User: Here are the two sequences I want to understand, a target and a nanobody meant to bind it.
The target, a DUF305 domain-containing protein from Bordetella: MPTQAQQTAAPAGGAVSAQHDKAMGELAGADKDFLENAAQSGHFEIEGSKLALEKSGNADVKTFAQKMIDEHGKVGAALAALAKQKGYDAPSGPSLMQQAKLKTLDMSDDGFDKRYAEMVGVTAHEDAVTLFRKASEEAKDPDVKAFAAKTLPALKEHLTASRALQSKVGGGK
The starting nanobody: QVQLVESGGGLVQAEGSLRLSCLVSGDISGGYLMGWYRQAPGKQREFVARIRSYGLIRYADSVRGRFTISKDNSKKTLYLQMGSLQPEDTAVYYCRLIDYGDYWGQGTQVTVSS

The predicted pose of the binder on its target:
């Protein structure tokens, strides 16, 4: 009787399942850090933009803020699903440092629009573009890498829009 | 998709107390912003109090120390405990929620008599 029949019959399902479980069960530390930082960044954008809807009387600020809530909401949902698929529960809110920045922004009365456009608009998106570009090039997990690459164009568009907003509200650059 | 229903308004004597409630129907995120606004006869709508999902609270100067905003996430309800009420607090009180959208309730009348 052929010994090849025993080898092919026994391992086909089990070997594929074991390889698949191992590959899906391991997330490199840098990929986990990306998912964590990206989730917190998205929450920061959304929370800051809700403050802008509350406090700003400027139509351009409100339009930008609503766009940030909508688009970072979608990105955040996709990120959370990807992270969970990889066995990681991504943060559900901004970091402690970002919460402190939101408190400072919330306490602004004069100059709220300028500070919002600078902090939540330009600076946060410059950081996000850098973060996602690095992951799009260097992430080990192919799904994480693809997510970063897919999202990066929207973040670049957001950065451009934030710089235009900053000019309109008198923020300088 | 999200709706806000205020309750708890009514007529109260000066120095009295009322508790307003705002029931949220629909799904809201973990990063919401909720607050109370009021509009007195012949005046523009003004800010009263706001609470964020992380407990950061802000009050208008005119109500600080007399009003307390709070929420119960399990009941999806925002509260405004109003104490030391004065005739100047007479207004329609509105609940507002900023989440993925910007939502307002229909308001509840508070009348403070001398």
């Amino acid at each position: 009787m052929p010994t090849q029949a025993q080898q092919t019959a026994a391992p086909a399902g089990g070997a594929v399942s074991a390889q698949h479980d191992k590959a899906m069960g391991e997330l490199a530390g840098a990929d986990k850090d990306f998912l964590e930082n990206a989730a917190q960044s998205g929450h920061f954008e959304i929370e800051g933009s809700k403050l802008a809807l509350e406090k700003s009387g400027n139509a351009d600020v409100k339009t930008f803020a609503q766009k940030m809530i909508d688009e970072h909401g979608k990105v955040g949902a996709a990120l959370a699903a990807l992270a969970k698929q990889k066995g990681y529960d991504a943060p559900s809110g901004p970091s402690l440092m970002q919460q402190a920045k939101l408190k400072t922004l919330d306490m602004s009365d004069d100059g709220f629009d300028k500070r919002y456009a600078e902090m939540v608009g330009v600076t946060a998106h410059e950081d996000a573009v850098t973060l996602f570009r690095k992951a799009s090039e260097e992430a080990k997990d192919p799904d994480v890498k693809a997510f970063a690459a897919k999202t990066l164009p929207a973040l670049k568009e957001h950065l451009t829009a934030s710089r235009a907003l900053q000019s309109k509200v008198g923020g300088g650059k | 998709q999200v709706q806000l229903v205020e309750s708890g308004g009514g007529l109260v004597q000066a120095e009295g107390s009322l508790r307003l409630s705002c029931l949220v129907s629909g799904d809201i995120s973990g990063g919401y912003l909720m607050g109370w606004y009021r509009q007195a006869p012949g005046k523009q709508r003004e800010f009263v109090a706001r609470i964020r999902s992380y407990g950061l609270i802000r009050y208008a100067d005119s109500v600080r120390g007399r009003f307390t905003i709070s929420k119960d996430n399990s009941k999806k309800t925002l509260y405004l405990q109003m104490g030391s009420l004065q005739p100047e607090d007479t207004a329609v009180y509105y609940c507002r929620l900023i989440d993925y959208g910007d939502y307002w309730g229909q308001g509840t009348q508070v009348t403070v008599s001398s």
Where does the binder sit?

Model: It sits on a mostly helical surface of the target. Glu47, Lys50, Leu51, Leu53, Glu54 and Lys55 form one stretch, with Gln66, Ile69, Gly73, Leu102, Lys103, Asp106 and Asp109 around it. Charges of both signs surround a few greasy leucines. The nanobody's three binding loops, CDR1, CDR2 and CDR3, all take part. Numbers simply count along each chain. Nothing here is measured: the structures are predicted, and a computational model judges binding changes from those predicted interfaces.

User: Start with CDR2. What happens with Tyr54 to Ile?

Model: In the starting design, binder Tyr54 packs against target Glu47 and Pro94. Predicted affinity rises sharply with the mutation, so Ile54 is carried forward in the best design so far. Yet the isoleucine makes only slight contact with target Gln99. The listed contacts don't explain the gain.

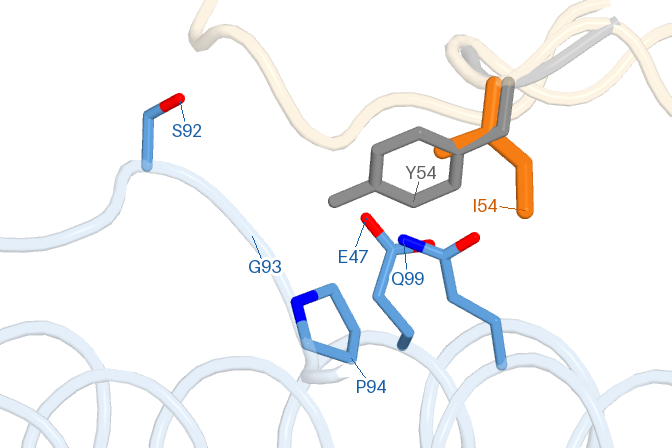
Tyr54 to Ile near target Glu47, Pro94 and Gln99, with the old side chain gray, the new one orange and the target's residues blue. Here and below, any dashes link polar atoms that lie close in one sampled model; only those that persist from model to model count as bonds in the text.

User: Next, a pair: Leu33 to Pro in CDR1 and Asp99 to Tyr in CDR3. What do the old residues do?

Model: Leu33 packs on target Lys50 and Leu51, while Asp99 forms a salt bridge with Lys50. Together, the mutations are predicted to impair binding severely, and neither is kept. The model can't place either new side chain reliably. Losing the negative charge opposite Lys50 may contribute, but the trial can't separate the two changes.

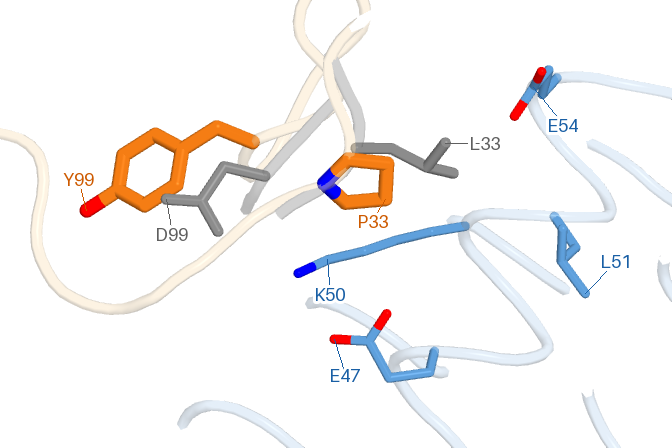
Leu33 to Pro and Asp99 to Tyr, beside target Glu47, Lys50, Leu51 and Glu54.

User: What about the neighboring CDR1 residue, Tyr32 to Pro?

Model: Tyr32 only grazes target Lys50. Even so, predicted affinity falls steeply, and the best design so far keeps its tyrosine. Pro32 grazes the same lysine, so direct contact doesn't account for the loss. One inference is that the aromatic ring helps support the binder's own loop.

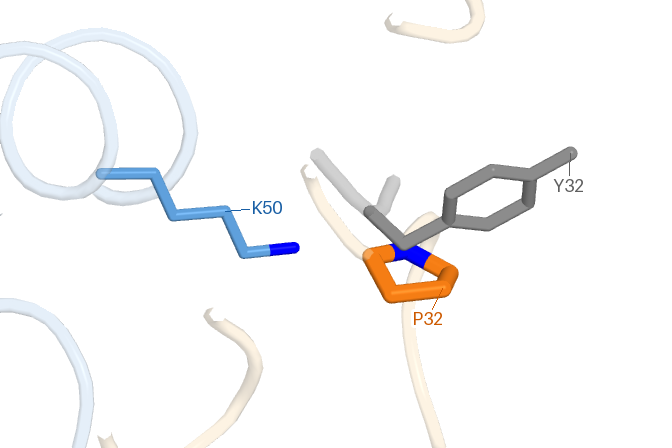
Tyr32 to Pro, beside target Lys50.

User: Gly31, also in CDR1, has no side chain. Suppose it changes, Gly31 to His?

Model: The glycine's backbone hydrogen-bonds to target Lys50. With histidine, predicted affinity is much lower, so Gly31 stays. This is despite a fuller set of contacts: the backbone bond remains, and the new side chain packs on His43, Ile46 and Glu47, hydrogen-bonds to His43 and Glu47, and reaches the backbone of Ser92. These contacts don't explain the drop.

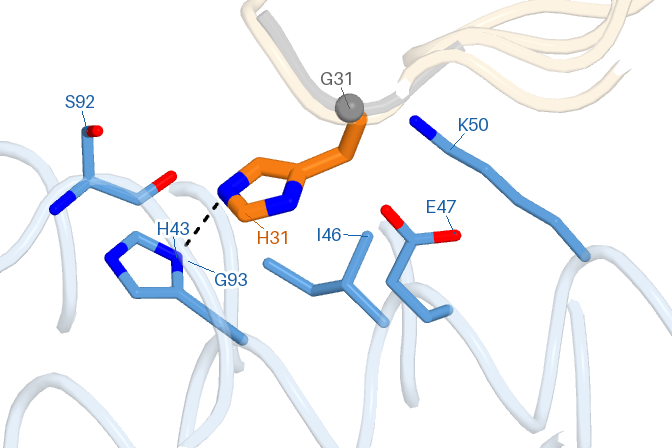
Gly31 to His, near target His43, Ile46, Glu47, Lys50 and Ser92.

User: Back to position 32, with a charge this time: Tyr32 to Asp?

Model: The tyrosine's light touch on target Lys50 is again what's at stake. The mutation is predicted to impair binding strongly, and it isn't carried forward. Although aspartate's charge is opposite to that of Lys50, the model finds no dependable placement for it. As with proline, the aromatic ring is gone, which may matter more than the slight contact.

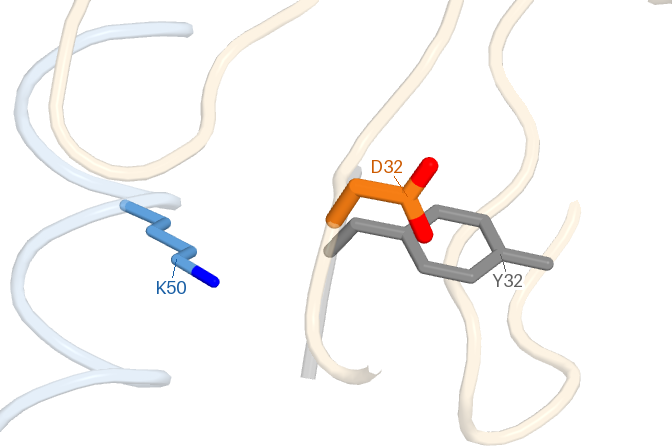
Tyr32 to Asp, beside target Lys50.

User: And Gly31 to Glu?

Model: Here too, the starting point is the backbone hydrogen bond from Gly31 to target Lys50. Predicted affinity drops a long way, leaving the best design so far unchanged. Glu31 has no trustworthy predicted position. Its negative charge may be unwelcome near target Glu47, though that is only an inference.

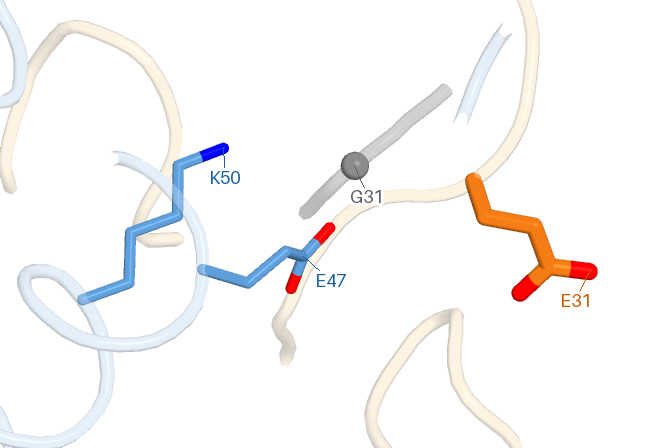
Gly31 to Glu, laid onto the earlier design's pose, near target Glu47 and Lys50.

User: At the far end of CDR2, what does Arg58 to Lys do?

Model: Arg58 lies close to target Lys55, a like charge, and in the starting design it also forms a salt bridge with Asp109. Predicted affinity is lower with lysine, a plain loss, so the arginine stays. Lys58 remains near Lys55 and gains a salt bridge with Asp106, plus a hydrogen bond to that residue's backbone. On paper those contacts look favorable, so they don't explain the result.

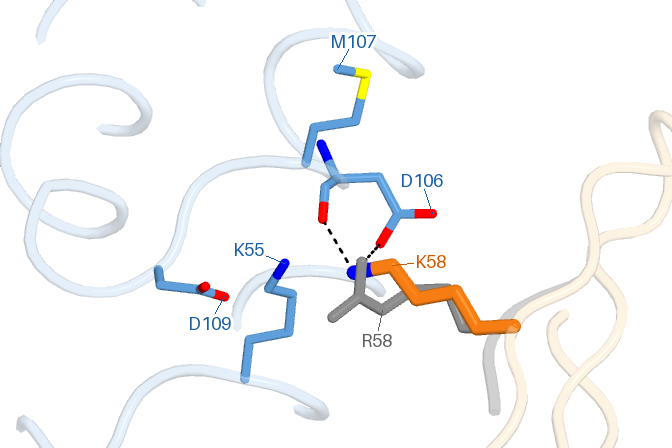
Arg58 to Lys, near target Lys55, Asp106 and Asp109.

User: Leu33 again, now Leu33 to Tyr?

Model: The leucine packs on target Lys50 and Leu51. Tyrosine is predicted to impair binding strongly, and the best design so far retains Leu33. The new side chain keeps that packing and hydrogen-bonds to Glu47, both to its side chain and to its backbone. Elsewhere, binder Tyr100 loses its packing on Gly73. That loss seems small beside the size of the fall, which remains unexplained.

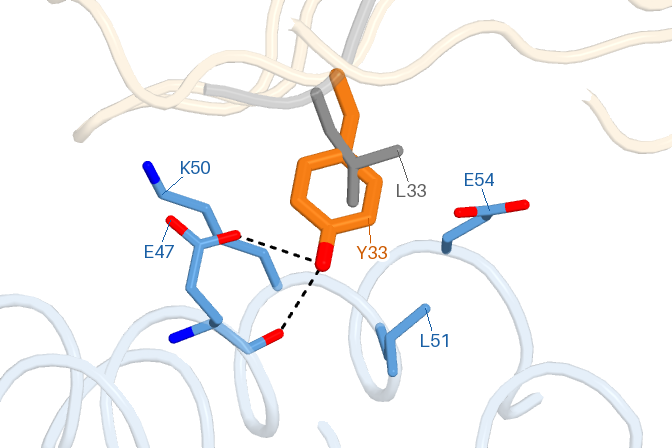
Leu33 to Tyr, against target Glu47, Lys50, Leu51 and Glu54.

User: At the start of CDR3, how does Arg96 to Ser fare?

Model: Arg96 makes only slight contact with target Leu53 and Glu54. Predicted affinity falls sharply without it, and the mutation is dropped. The model gives Ser96 no reliable position. Losing a positive charge near Glu54 may play a part, but the original contact is too slight to settle the matter.

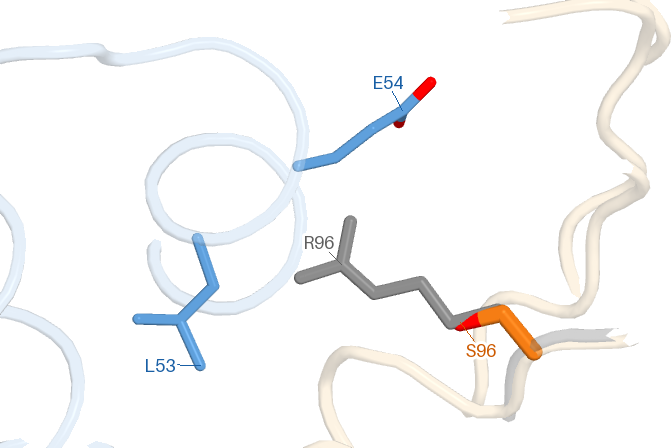
Arg96 to Ser, laid onto the earlier design's pose, near target Leu53 and Glu54.

User: Another pair: Arg58 to Thr in CDR2 with Ile98 to Trp in CDR3?

Model: Arg58 sits by target Lys55, while Ile98 packs on Lys50, Leu53 and Glu54. The combination brings a large fall in predicted affinity, so both original residues stay. Neither new side chain is placed with confidence. Threonine gives up a positive charge near acidic Asp106 and Asp109, while tryptophan is much bulkier than isoleucine; either could contribute, and this trial can't divide the blame.

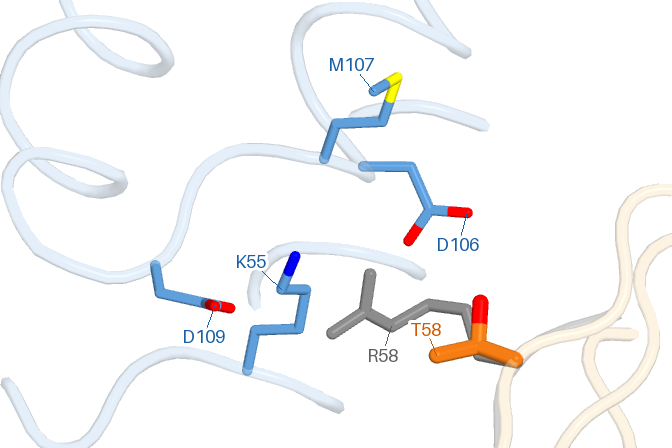
Arg58 to Thr, from the trial that also changes Ile98 to Trp, laid onto the earlier design's pose near target Lys55, Asp106 and Asp109.

User: Then Arg58 to Ser, by itself?

Model: The same arginine is being replaced, next to target Lys55. This single mutation is predicted to impair binding badly, and it isn't kept. Ser58 has no dependable pose. Serine, unlike lysine, carries no positive charge to face Asp106 and Asp109, which may be why its predicted loss is the larger one.

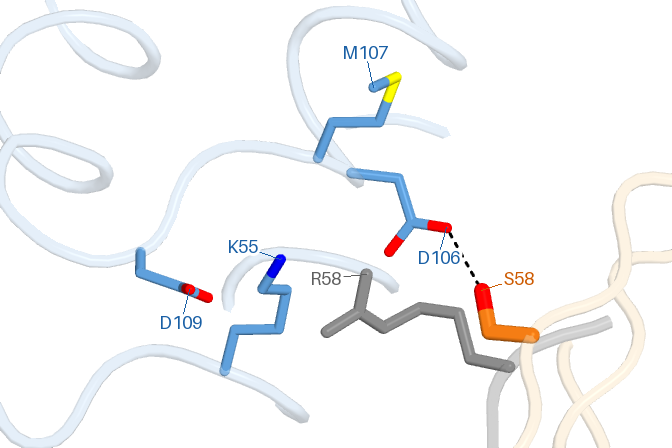
Arg58 to Ser, near target Lys55, Asp106 and Asp109.

User: Mid-CDR2, what about Arg52 to Phe?

Model: Arg52 forms a salt bridge with target Glu47, and the mutation gives that up. Predicted affinity climbs sharply, making this the best design so far, with Phe52 alongside Ile54. The phenylalanine packs on Glu47 and Leu51, and binder Ile54 now packs on Leu102. A likely reason is that a greasy aromatic ring suits Leu51 better than a charged side chain does.

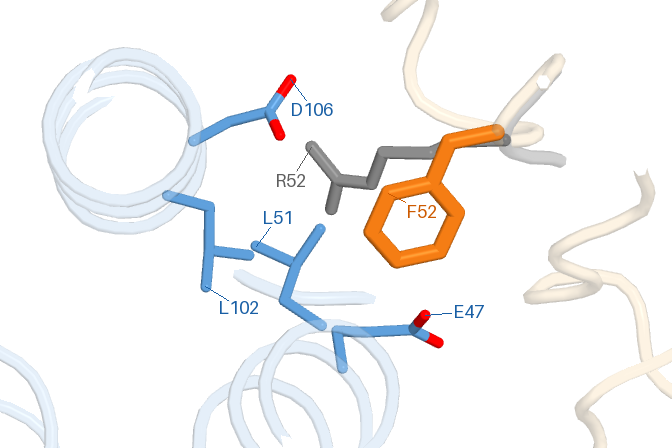
Arg52 to Phe, against target Glu47 and Leu51, with Leu102 and Asp106 nearby.

User: With Phe52 in place, does Leu33 to Tyr behave any differently?

Model: Leu33 now packs on target Lys50, Leu51 and Glu54. This time predicted affinity is about the same, so the best design so far still carries leucine. Tyr33 packs on Lys50 and Glu54 and hydrogen-bonds to Glu54, but loses Leu51. Around it, binder Phe47 gains packing on Glu54 and Ile54 on Pro94, while Arg50 and Ile98 lose theirs on Glu54. These gains and losses may roughly cancel.

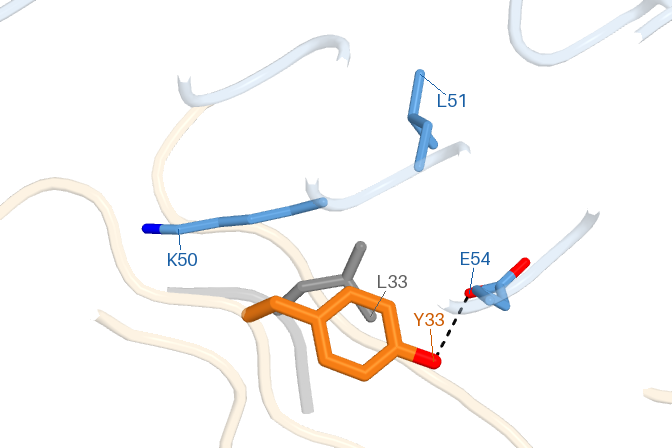
Leu33 to Tyr in the design with Phe52, near target Lys50, Leu51 and Glu54.

User: Now Ile28 to Val in CDR1 together with Tyr100 to Arg in CDR3. What is there to lose?

Model: Ile28 has no steady target contact. Tyr100 packs on target Ile69 and Gly73, and its backbone hydrogen-bonds to Gln66. The pair is predicted to improve binding clearly, and both mutations join the best design so far. Val28 still makes no steady contact, and Arg100 keeps only the backbone bond. Elsewhere, Ser53 gains a hydrogen bond to Glu47, while Leu33 loses packing on Lys50 and Ile54 on Leu102. The contacts don't clearly explain the gain, nor show which mutation brings it.

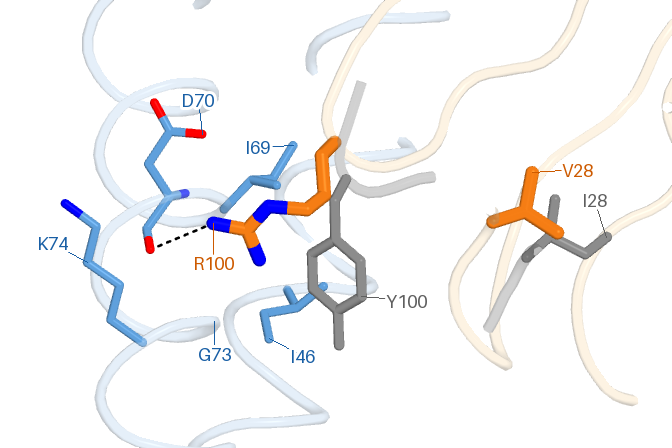
Tyr100 to Arg and Ile28 to Val, with target Ile46, Ile69, Asp70, Gly73 and Lys74.

User: And Gly31 to Gln in this design?

Model: Gly31 still offers its backbone hydrogen bond to target Lys50. Predicted affinity barely moves, so glycine remains in the best design so far. Gln31 keeps the same backbone bond and adds no listed side-chain contact, which fits the flat result.

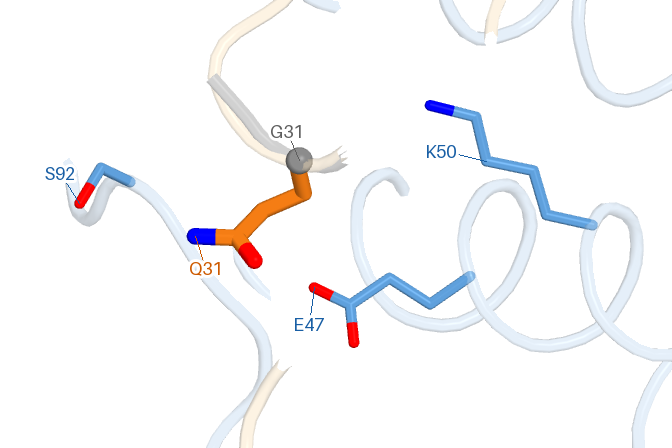
Gly31 to Gln, near target Glu47, Lys50 and Ser92.

User: So which design comes out on top overall?

Model: The one with Ile28 to Val, Arg52 to Phe, Tyr54 to Ile and Tyr100 to Arg. Its predicted affinity is far higher than the starting design's, and its interface is modelled with confidence, though whether it really binds is unknown.
The final nanobody: QVQLVESGGGLVQAEGSLRLSCLVSGDVSGGYLMGWYRQAPGKQREFVARIFSIGLIRYADSVRGRFTISKDNSKKTLYLQMGSLQPEDTAVYYCRLIDRGDYWGQGTQVTVSS

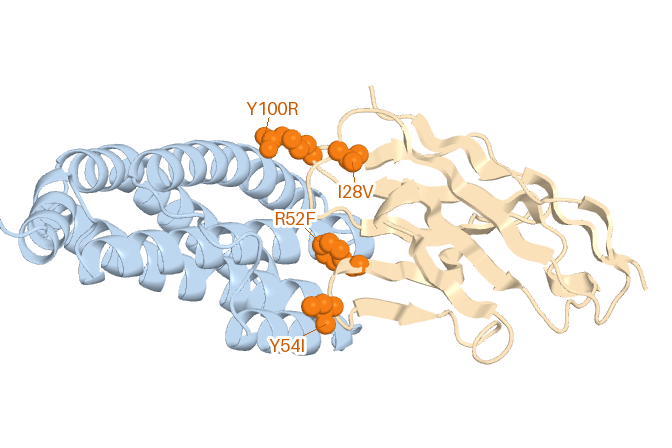
The whole final complex, with the target pale blue, the binder pale orange, and the side chains that differ from the start as orange spheres.

User: What does this target want from a binder?

Model: The predictions favor a greasy center framed by well-matched charges. In CDR2, they favor Phe52 over arginine, packed on target Glu47, Lys50 and Leu51, and Ile54 over tyrosine. Leu56, never varied, packs on Leu51, Leu102, Lys103 and Asp106. Arg50, also untested, pairs with Glu54 and Asp106. Position 58 favors arginine, which pairs with Asp109: lysine is predicted to be worse and serine much worse, while threonine was tried only alongside Trp98.

In CDR3, Asp99 pairs with Lys50 and Ile98 packs on Lys50, Leu53 and Glu54. Both look worth keeping, though each was changed only as part of a losing pair. Arg96 is favored over serine. Arg100 arrives in a winning pair with Val28, so its own share is unknown.

In CDR1, the predictions favor keeping Tyr32 over proline or aspartate. Leu33 is a sound choice, since tyrosine hurts in one design and is neutral in another. At position 31, glycine or glutamine is tolerated in the latest design, whereas histidine and glutamate were unfavorable in an earlier one. The predictions therefore advise against uncharged side chains at position 58, loss of the aromatic ring at position 32, and judging a mutation by its number of contacts alone: His31 gains many and still fares much worse.